A small binder for the ribosomal protein uS8 of Candidatus Woesebacteria

What is the target, and what is the binder up against? The target is small ribosomal subunit protein uS8, a protein that binds ribosomal RNA in the small subunit; the sequence used here may be one domain of it.

Target sequence: MVGKMLTYPVGDFLVKIKNAVLAGQSNVSVGATREKLAIAKALKEAGFVESQAVAAGKLELKLKFDHKEPVLLDIRLISRPGCRVYLKAADLRKKKGPSIYLLNSSKGVVTSKEALKLKVGGEVIAELW

The binder is a 77-residue miniprotein with two helices and three strands.

Starting design: NEAIEAIIKAAEENGFELKQLTMFRDEEDGSPFIFLEAEKGDKTLTDFLDLDEDEEEAEEYLEEIKERIEELAKEAQ

Predicted complex (target, then binder):
């Protein structure tokens, strides 16, 4: 008999976004938390989210589309409960390829592009395309 | 609260129009927050503030958001 369920609200939020992208849907609605709002702000600043609003305790996101294609194409979770992955600023400078990271840093939730400008590393929440 | 009023004032002084100011409680721990959104041309200021934060943290945050307000206002078309 298992009396507990493990929860990962940040991961669940990111999976909801990924599922909406795969389904061609532009809207995502979740219960508002400080962590989800920080992520949403970072995604909007990176150009993945068109708009956001808070109503009735819900965070409502509108995903950005360009020529009928979502700007955010994929999300891969990196850190999870019990297995946190960290990168230093120096590691971010070495990164190659089209993806960017979403990090939880001492400066808040930022993308790897912003983390490079701020010269910080952090916990890698996810990889974004 | 005084920090919220200061942020709104700074945004309006820089040409932003307030679009949303909504109180909510964090779904996980019940902490009170306010969600702020303001627009100037093609730029949007989006942020959220902890209503229980102490004076020192609020002052540091206020300074940071004022700098971002000014930066966004310069970029607005």
């Amino acid at each position: 008999m298992v009396g507990k369920m493990l929860t990962y609200p940040v991961g669940d939020f990111l999976v909801k976004i990924k599922n909406a992208v795969l389904a061609g849907q532009s809207n995502v609605s979740v219960g508002a938390t400080r962590e989800k709002l920080a992520i949403a702000k970072a995604l909007k600043e990176a150009g993945f989210v068109e708009s956001q609003a808070v109503a009735a305790g819900k965070l409502e996101l509108k995903l950005k589309f360009d020529h009928k294609e979502p700007v955010l194409l994929d999300i891969r979770l990196i850190s999870r409960p019990g297995c946190r992955v960290y990168l230093k600023a120096a590691d971010l400078r070495k990164k190659k390829g089209p993806s960017i990271y979403l990090l939880n840093s001492s400066k808040g939730v930022v993308t790897s592009k912003e983390a490079l400008k701020l010269k910080v590393g952090g916990e890698v929440i996810a990889e974004l395309w | 609260n005084e920090a919220i009023e200061a942020i709104i004032k700074a945004a309006e002084e820089n040409g932003f129009e307030l679009k949303q100011l909504t109180m909510f409680r964090d779904e996980e721990d019940g902490s009170p927050f306010i969600f702020l959104e303001a627009e100037k041309g093609d730029k949007t200021l989006t942020d959220f503030l902890d209503l229980d934060e102490d004076e020192e943290e609020a002052e540091e945050y206020l300074e940071e958001i004022k700098e971002r307000i000014e930066e966004l206002a310069k970029e607005a078309q």

How does the starting design sit? Its three strands cover a patch of the target made of a helix (R34 to E45), a neighbouring strand (E50 to V54) and the short stretch G31 to T33. The patch mixes greasy spots, such as L37, A38, A53 and V54, with basic residues: R34, K36, K41 and K44. In the model, the binder's F24, F35 and F48 cover the greasy part, while its D26 and D29 pair with the target's R34 and its E27 with the target's K36. The binder's Q20 hydrogen-bonds to the backbone of the target's V54.

How are the trials judged? Structures and outcomes alike are computed: each verdict comes from how well a predicted interface scores, and nothing is measured. Each trial is compared with the parent, the best design so far, and a variant becomes the new parent only if it is predicted to be better.

Trial 1 makes two substitutions, E37D on strand 2 and T46V on strand 3. In the parent, the binder's E37 only grazes the target's Q52, and its T46 lightly touches K41 and Q52. Is the E37D, T46V variant a weaker or stronger partner for the target?

Result: Stronger, it appears, by a plain margin in the prediction, and both substitutions are carried forward. V46 now rests against the target's Q52, while D37 still only grazes it. Elsewhere, the binder's D50 gains a salt bridge with R34, and T22 loses its contact with V54. The greasier valine probably suits close packing better than threonine, though the two changes are not separated.

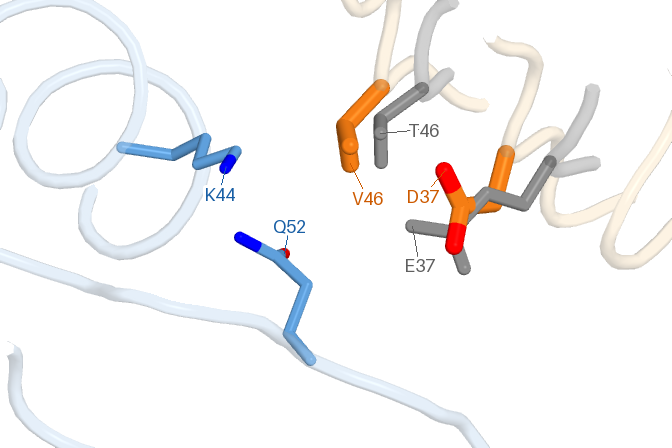
Close-up of T46V and E37D, with the old side chains in gray, the new ones in orange and the target's K44 and Q52 in blue. Only one of the repeated predictions is pictured each time, with dashes for its possible hydrogen bonds; a bond that most other predictions lack is treated as absent in the text.

Trial 2 makes one substitution, D37Y, at the same strand 2 position. The parent's D37 makes only slight contact with the target's Q52. Does D37Y weaken or strengthen binding to the target?

Result: Strengthens, according to the prediction, and plainly so; Y37 joins the parent. The tyrosine now lies against Q52. The binder's V46 also reaches K41, D26 forms a salt bridge with R34, and S31 hydrogen-bonds to R34. A likely reason is size: a large aromatic ring can cover surface that a short aspartate leaves bare.

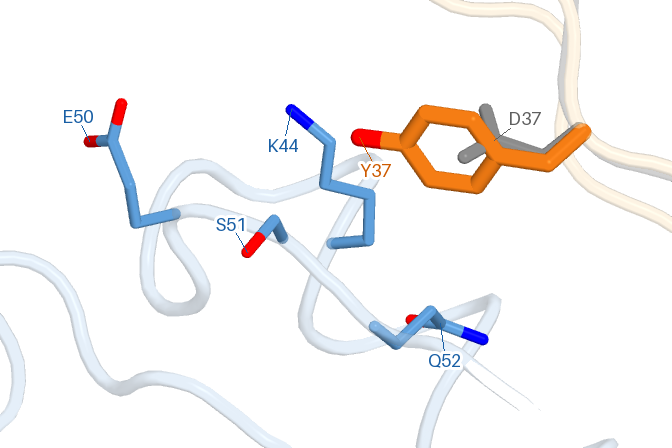
Close-up of D37Y, with the target's K44, E50, S51 and Q52.

Trial 3 makes one substitution, D54P, in the loop that leads into the second helix. The parent's D54 has no steady contact with the target. I was wondering whether you might tell me if the D54P change makes this binder a weaker binder of the target.

Result: Not weaker, just equivalent, as far as the prediction can tell, so the parent keeps D54. P54 makes no steady contact either. The model does lose the salt bridges from the binder's D26 and D29 to R34, and the hydrogen bond from S31 to R34. The contacts do not explain why those losses cost nothing overall.

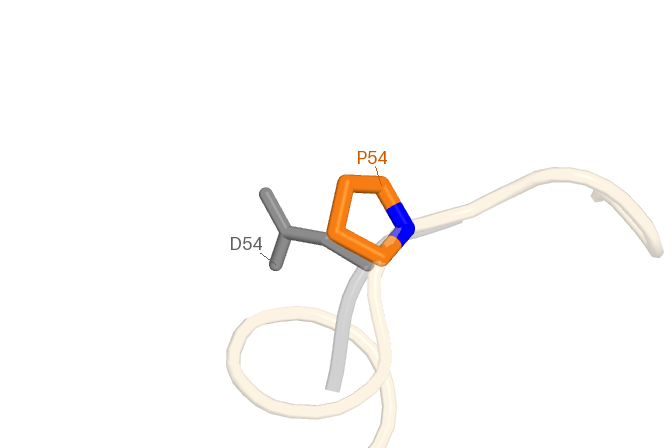
Close-up of D54P, where no target residue is close enough to be drawn.

Trial 4 makes two substitutions, Q20M on strand 1 and V46E on strand 3. The parent's Q20 lies on the target's A53 and its side chain hydrogen-bonds to the backbone of V54. Its V46 packs against K41, K44 and Q52. I'm sorry to bother you, but could you say whether Q20M with V46E is a favourable change for binding the target?

Result: No, unfavourable, and by a large margin in the prediction; the parent is unchanged. The model no longer settles on a clear way of binding, so no new contacts can be read. Methionine cannot replace the side-chain hydrogen bond of Q20, which may be part of the cause. The glutamate might have been expected to suit two lysines, so nearby opposite charge is evidently no guarantee. The pair does not show which change matters more.

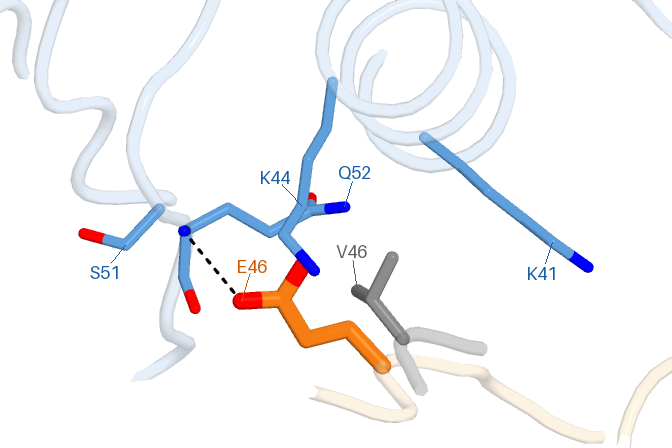
Close-up of V46E, with the target's K41, K44, S51 and Q52.

Trial 5 makes two substitutions, I4Y on the first helix and Q20N on strand 1. The parent's I4 has no steady contact with the target, while Q20 touches A53 and hydrogen-bonds to the backbone of V54. Is the I4Y, Q20N variant an improvement over the running best for binding the target?

Result: Yes, a plain improvement in the prediction, and both substitutions enter the parent. N20 keeps both contacts of the old glutamine, and Y4 stays away from the target. The binder's Y37 gains contact with S51 and its Y61 a hydrogen bond to K41, while D26, S31 and F48 each lose a contact with R34. Asparagine is still polar, which probably explains why the contacts at position 20 survive, but not where the gain comes from.

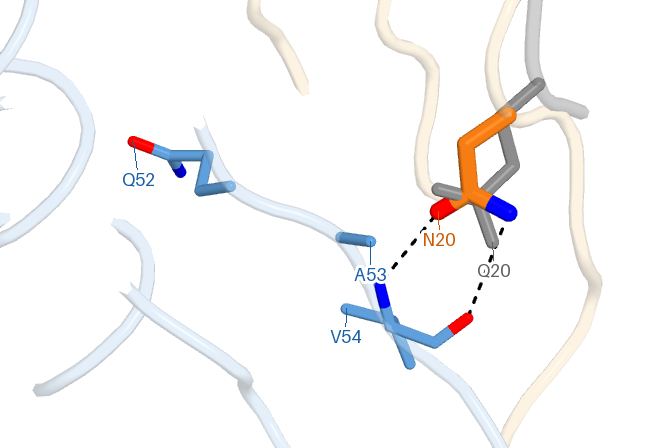
Close-up of Q20N, with the target's Q52, A53 and V54.

Trial 6 makes one substitution, F35T, in the middle of strand 2. The parent's F35 packs against the target's L37, Q52, A53 and V54. Should I expect F35T to boost binding?

Result: No, expect a decline, and a large one by the prediction; F35 stays. The model gives no dependable placement of the binder, so T35 has no contacts to report. Threonine is much smaller and more polar than phenylalanine, so it probably cannot fill the same greasy space. As this is a single substitution, the loss belongs to position 35.

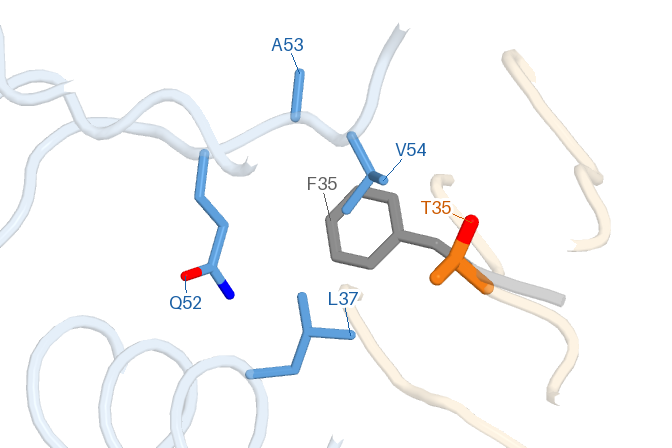
Close-up of F35T, with the target's L37, Q52, A53 and V54.

Trial 7 makes four substitutions: D26G, F35D, Y37A and D50W. In the parent, D26 touches T33 and hydrogen-bonds to the backbone of R34, though it also lies near the like-charged E35 of the target. F35 covers L37, Q52, A53 and V54. Y37 packs on K44, S51 and Q52 and hydrogen-bonds to the backbone of E50, and D50 forms a salt bridge with R34. Is the D26G, F35D, Y37A, D50W variant a weaker or stronger partner for the target?

Result: Weaker, it appears, and far weaker in the prediction, so none of the four is kept. The binding arrangement is no longer clear in the model. The set strips away aromatic bulk and acidic charge at once, which plausibly undoes much of the interface, but no share of the loss can be assigned to any one change.

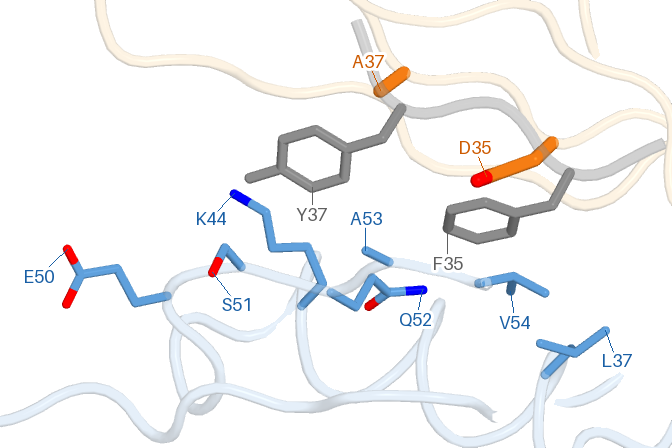
Close-up of F35D and Y37A, with the target's L37, K44, E50, S51, Q52, A53 and V54.

Trial 8 makes one substitution, E27S, in the loop after strand 1. The parent's E27 packs on the target's G31, hydrogen-bonds through its side chain to the backbone of G31, and shares a backbone-to-backbone hydrogen bond with A32. Does E27S weaken or strengthen binding to the target?

Result: Neither; it's steady in the prediction, and E27 remains in the parent. S27 still touches G31 and keeps the backbone pairing with A32, while its side chain now hydrogen-bonds to the backbone of A32. Serine is also polar, which may be enough at this position.

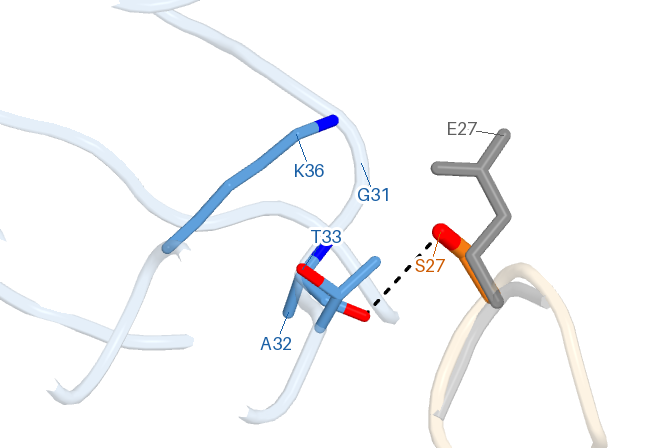
Close-up of E27S, with the target's G31, A32, T33 and K36.

Trial 9 makes one substitution, F48L, on strand 3. The parent's F48 packs against the target's L37 and A38. I was wondering whether you might tell me if the F48L change makes this binder a weaker binder of the target.

Result: Yes, a weaker binder, by a plain margin in the prediction, so F48 stays. L48 touches R34 and L37 but no longer A38. The binder's Y37 and V46 also lose contact with K44, although T22, E28 and V46 pick up new contacts elsewhere. Leucine is greasy too, but it is smaller and lacks the aromatic ring, which probably leaves the surface less well covered.

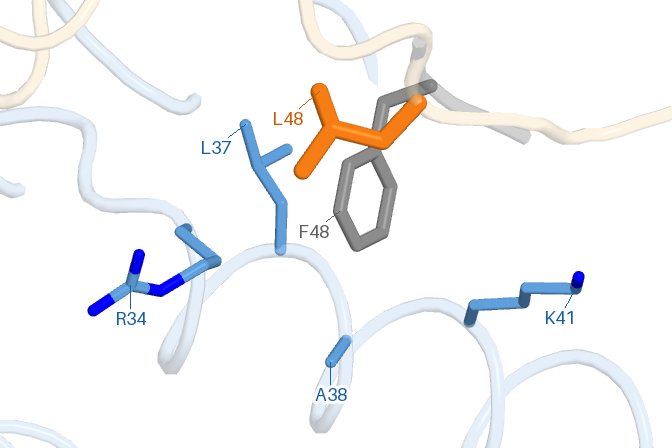
Close-up of F48L, with the target's R34, L37, A38 and K41.

Trial 10 makes two substitutions, L36F on strand 2 and T44S on strand 3. The parent's L36 has no steady contact with the target, and its T44 packs against the target's K44. I'm sorry to bother you, but could you say whether L36F with T44S is a favourable change for binding the target?

Result: Neutral, neither favourable nor harmful in the prediction, and the parent stays as it is. F36 still makes no steady contact. S44 trades packing on the target's K44 for a hydrogen bond to it, a swap that a small hydroxyl side chain can plausibly make. The binder's Y37 loses its contact with Q52.

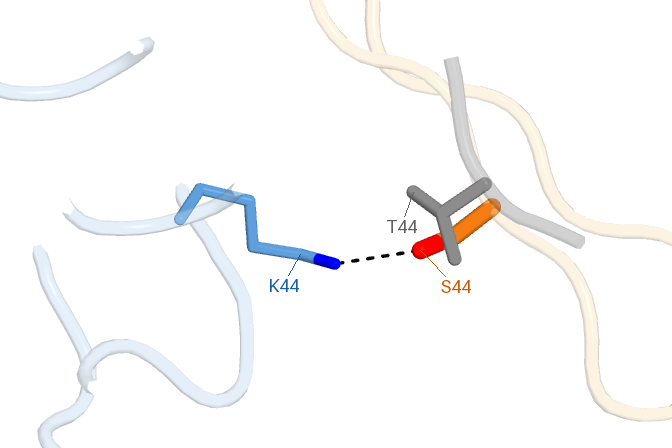
Close-up of T44S, with the target's K44.

Trial 11 makes two substitutions, Y37I on strand 2 and V46I on strand 3. The parent's Y37 packs on the target's K44, S51 and Q52 and hydrogen-bonds to the backbone of E50. Its V46 packs on K41, K44 and Q52. Is the Y37I, V46I variant an improvement over the running best for binding the target?

Result: No, it's a step backward, and a large one in the prediction; Y37 and V46 remain. I37 only brushes Q52, while I46 keeps K44 and Q52 but drops K41. The binder's N20 also loses its contact with A53. Isoleucine has neither the ring nor the hydroxyl of tyrosine, which fits the contacts lost at position 37, but the pair does not isolate the cause.

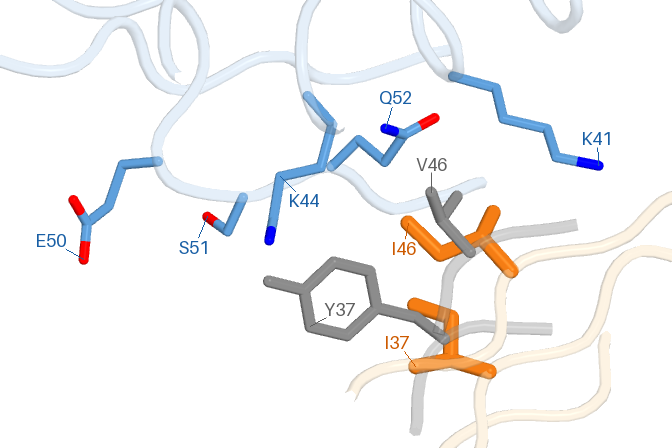
Close-up of V46I and Y37I, with the target's K41, K44, E50, S51 and Q52.

Trial 12 makes four substitutions: M23I and R25P on strand 1, F33L on strand 2 and L45I on strand 3. In the parent, F33 packs against the target's R34, R25 just grazes A32, and M23 and L45 have no steady contact. Should I expect M23I, R25P, F33L and L45I together to boost binding?

Result: Yes, a boost is likely, a plain one in the prediction, and all four enter the parent. L33 still packs on R34, P25 still grazes A32, and I23 and I45 remain clear of the target. The binder's D26 regains a salt bridge with R34, S31 a hydrogen bond to it and F48 a contact with it, while E28 loses T33. R25P also removes a positive charge from a binder facing a basic patch, which may help, but the gain belongs to the set.

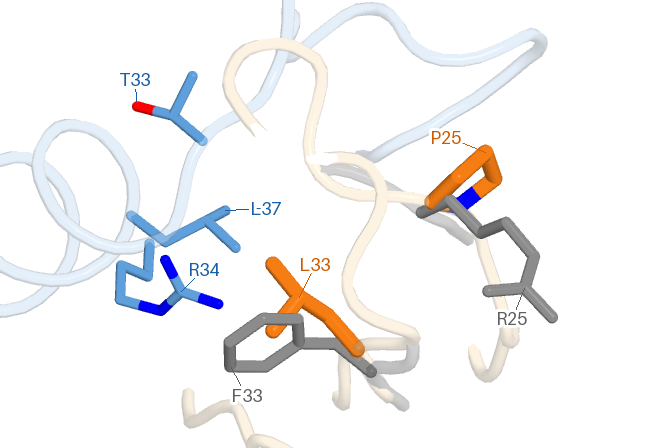
Close-up of F33L and R25P, with the target's T33, R34 and L37.

Trial 13 makes four substitutions: N20I, F24L, D47W and D50E. In the parent, N20 touches the target's A53 and hydrogen-bonds to the backbone of V54. F24 packs on A32, L37 and V54. D47 packs on K41 and forms a salt bridge with it, and D50 forms one with R34. Is the N20I, F24L, D47W, D50E variant a weaker or stronger partner for the target?

Result: Weaker, it appears, and far weaker in the prediction, so the parent stands. No reliable binding arrangement emerges from the model. Isoleucine cannot make the side-chain hydrogen bond of N20, and tryptophan cannot make the salt bridge of D47; either loss may contribute, but the four changes are not separated.

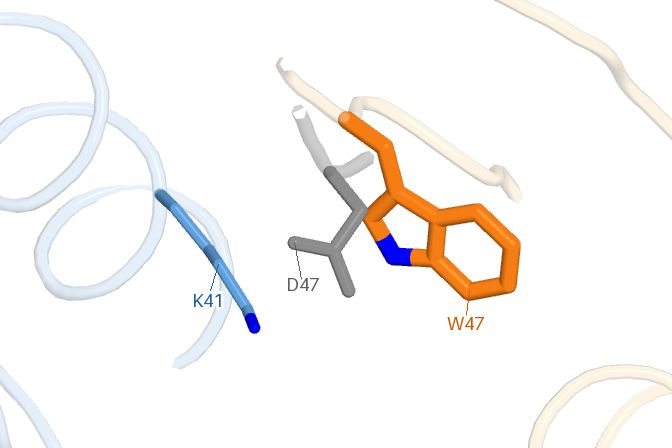
Close-up of D47W, with the variant laid onto the earlier design's pose and the target's K41 drawn.

Trial 14 makes two substitutions, F24P on strand 1 and F35Y on strand 2. The parent's F24 packs on the target's A32, L37 and V54, and its F35 on L37, Q52, A53 and V54. Does F24P with F35Y weaken or strengthen binding to the target?

Result: Weakens, and by a large margin in the prediction; both phenylalanines stay. The model again offers no clear placement. Proline lacks the aromatic bulk of F24, and tyrosine brings a polar hydroxyl to a greasy spot, so either could plausibly do harm. The pair does not say which does.

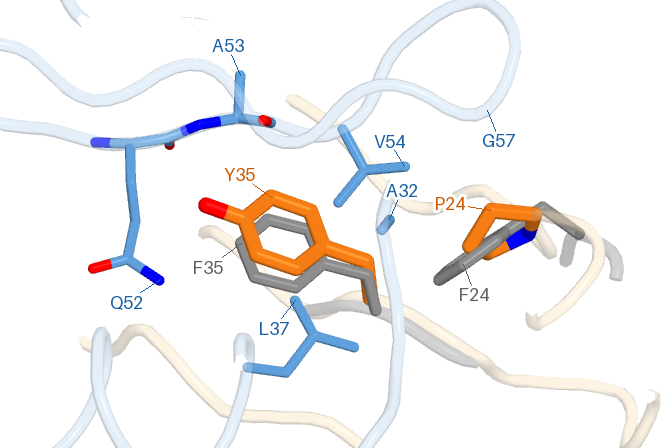
Close-up of F35Y and F24P, with the variant laid onto the earlier design's pose and the target's A32, L37, Q52, A53, V54 and G57 drawn.

Trial 15 makes two substitutions, T22V on strand 1 and R68K on the second helix. The parent's T22 packs against the target's V54, and its R68 has no steady contact. I was wondering whether you might tell me if the T22V, R68K change makes this binder a weaker binder of the target.

Result: Not weaker, just equivalent in the prediction, so neither substitution is carried forward. V22 keeps the contact with V54. K68 forms a salt bridge with the target's E45 but also sits near the like-charged K41, and those two effects may roughly cancel.

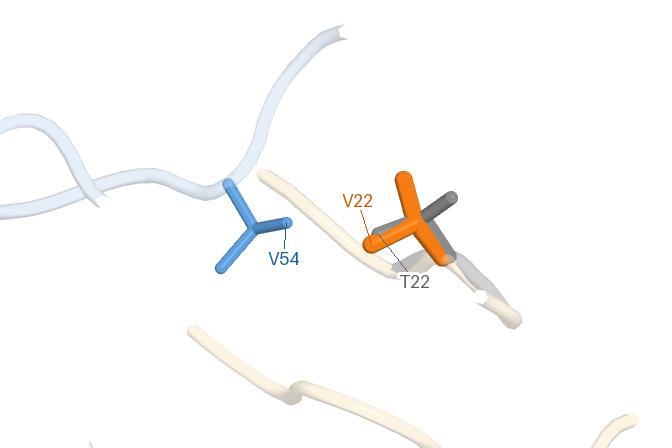
Close-up of T22V, with the target's V54.

Trial 16 makes one substitution, E2I, near the start of the first helix. The parent's E2 has no steady contact with the target. I'm sorry to bother you, but could you say whether E2I is a favourable change for binding the target?

Result: Neutral, neither favourable nor harmful in the prediction, and E2 stays. I2 makes no steady contact either, so a muted effect is unsurprising at a position away from the interface.

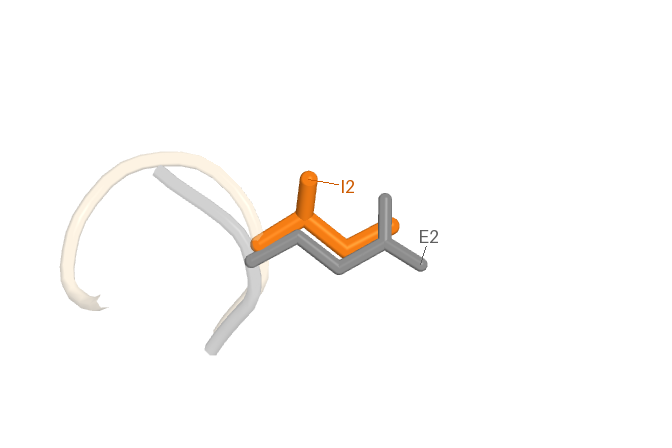
Close-up of E2I, where no target residue is close enough to be drawn.

Trial 17 makes two substitutions, L18I on strand 1 and E59R on the second helix. Neither L18 nor E59 has a steady contact with the target in the parent. Is the L18I, E59R variant an improvement over the running best for binding the target?

Result: No, it's on par in the prediction, and the parent is kept. I18 and R59 also stay clear of the target. The binder's F24 loses its contact with L37, yet the verdict barely moves, and the contacts do not show why.

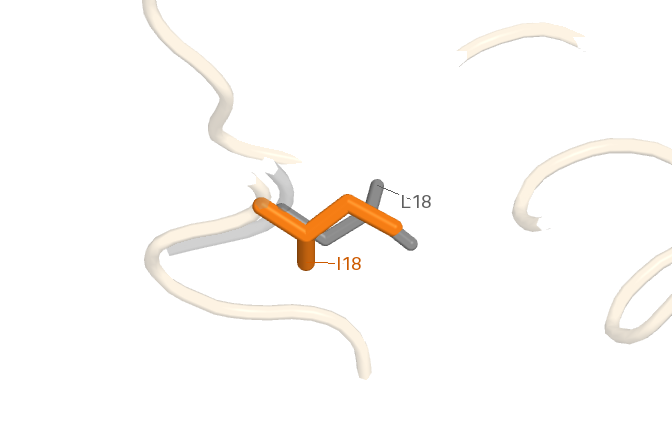
Close-up of L18I, where no target residue is close enough to be drawn.

Trial 18 makes one substitution, D26E, at the end of strand 1. The parent's D26 touches the target's T33, hydrogen-bonds to the backbone of R34 and forms a salt bridge with R34. Should I expect D26E to boost binding?

Result: No, expect a decline, and a large one by the prediction; D26 stays. E26 has no steady contact with the target. The neighbouring E27 loses its contacts with G31, A32 and K36, while T22 gains a hydrogen bond to the backbone of V54. Glutamate carries the same charge but is longer, so length, rather than charge, is the likely problem.

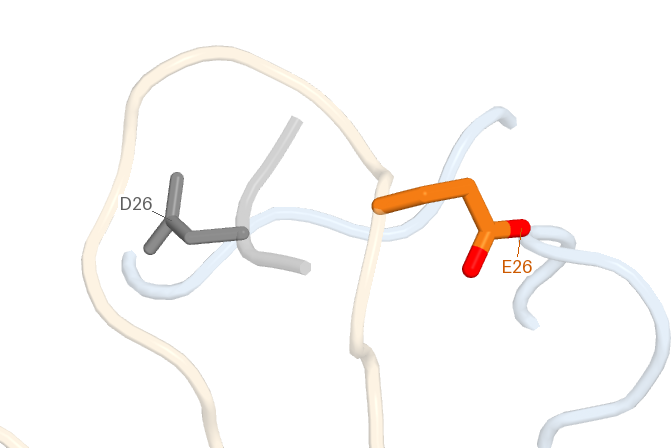
Close-up of D26E, with the old binder laid onto the new pose and no target residue close enough to be drawn.

Which design comes out best? It is the one from trial 12, carrying Y4, N20, I23, P25, L33, Y37, I45 and V46, and it is predicted to be far better than the start.

Final design: NEAYEAIIKAAEENGFELKNLTIFPDEEDGSPLIFLYAEKGDKTIVDFLDLDEDEEEAEEYLEEIKERIEELAKEAQ

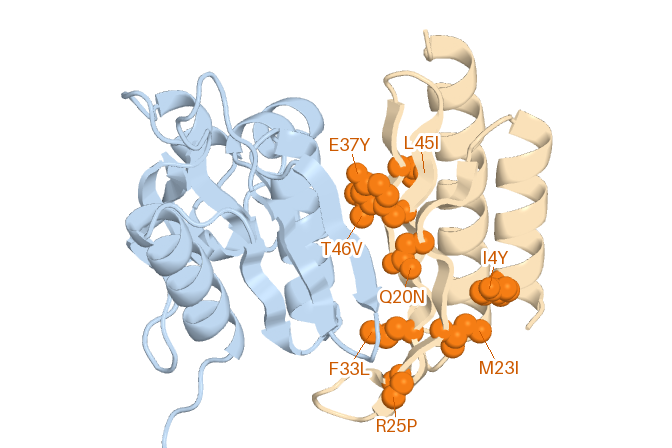
The whole final complex, with the target in pale blue, the binder in pale orange and the side chains that differ from the start as orange spheres.

What does this target want from a binder, as far as the predictions go? They favor large aromatic side chains over the greasy surface around the target's L37, A53 and V54. Position 35 wants phenylalanine: threonine alone is predicted to be very costly, and aspartate and tyrosine appear only in failing combinations. Position 48 also prefers phenylalanine to leucine. Phenylalanine at 24 looks worth keeping, though it is tested only alongside other changes.

At position 37, beside the target's K44, S51 and Q52, tyrosine is favored over aspartate; alanine and isoleucine appear only in combinations that do badly. Position 46 seems to suit valine, with glutamate and isoleucine likewise seen only in losing sets. Position 20 seems to want a polar side chain that can reach the backbone of V54, since asparagine keeps that bond and both greasy replacements sit in failing combinations.

Around the basic residues, acidic side chains fit, but shape matters as well as charge. Position 26 wants aspartate, and even glutamate is predicted to do great harm. Keeping aspartate at 47 and 50, facing K41 and R34, is prudent but not proven position by position. Position 27 is more forgiving, as serine does about as well as glutamate.

What is best avoided? The predictions advise against shrinking the central aromatics, putting greasy residues at position 20, or assuming that an acid near a lysine will always help. Positions away from the target, such as 2 and 54, tolerate the changes tried and offer little to gain from them.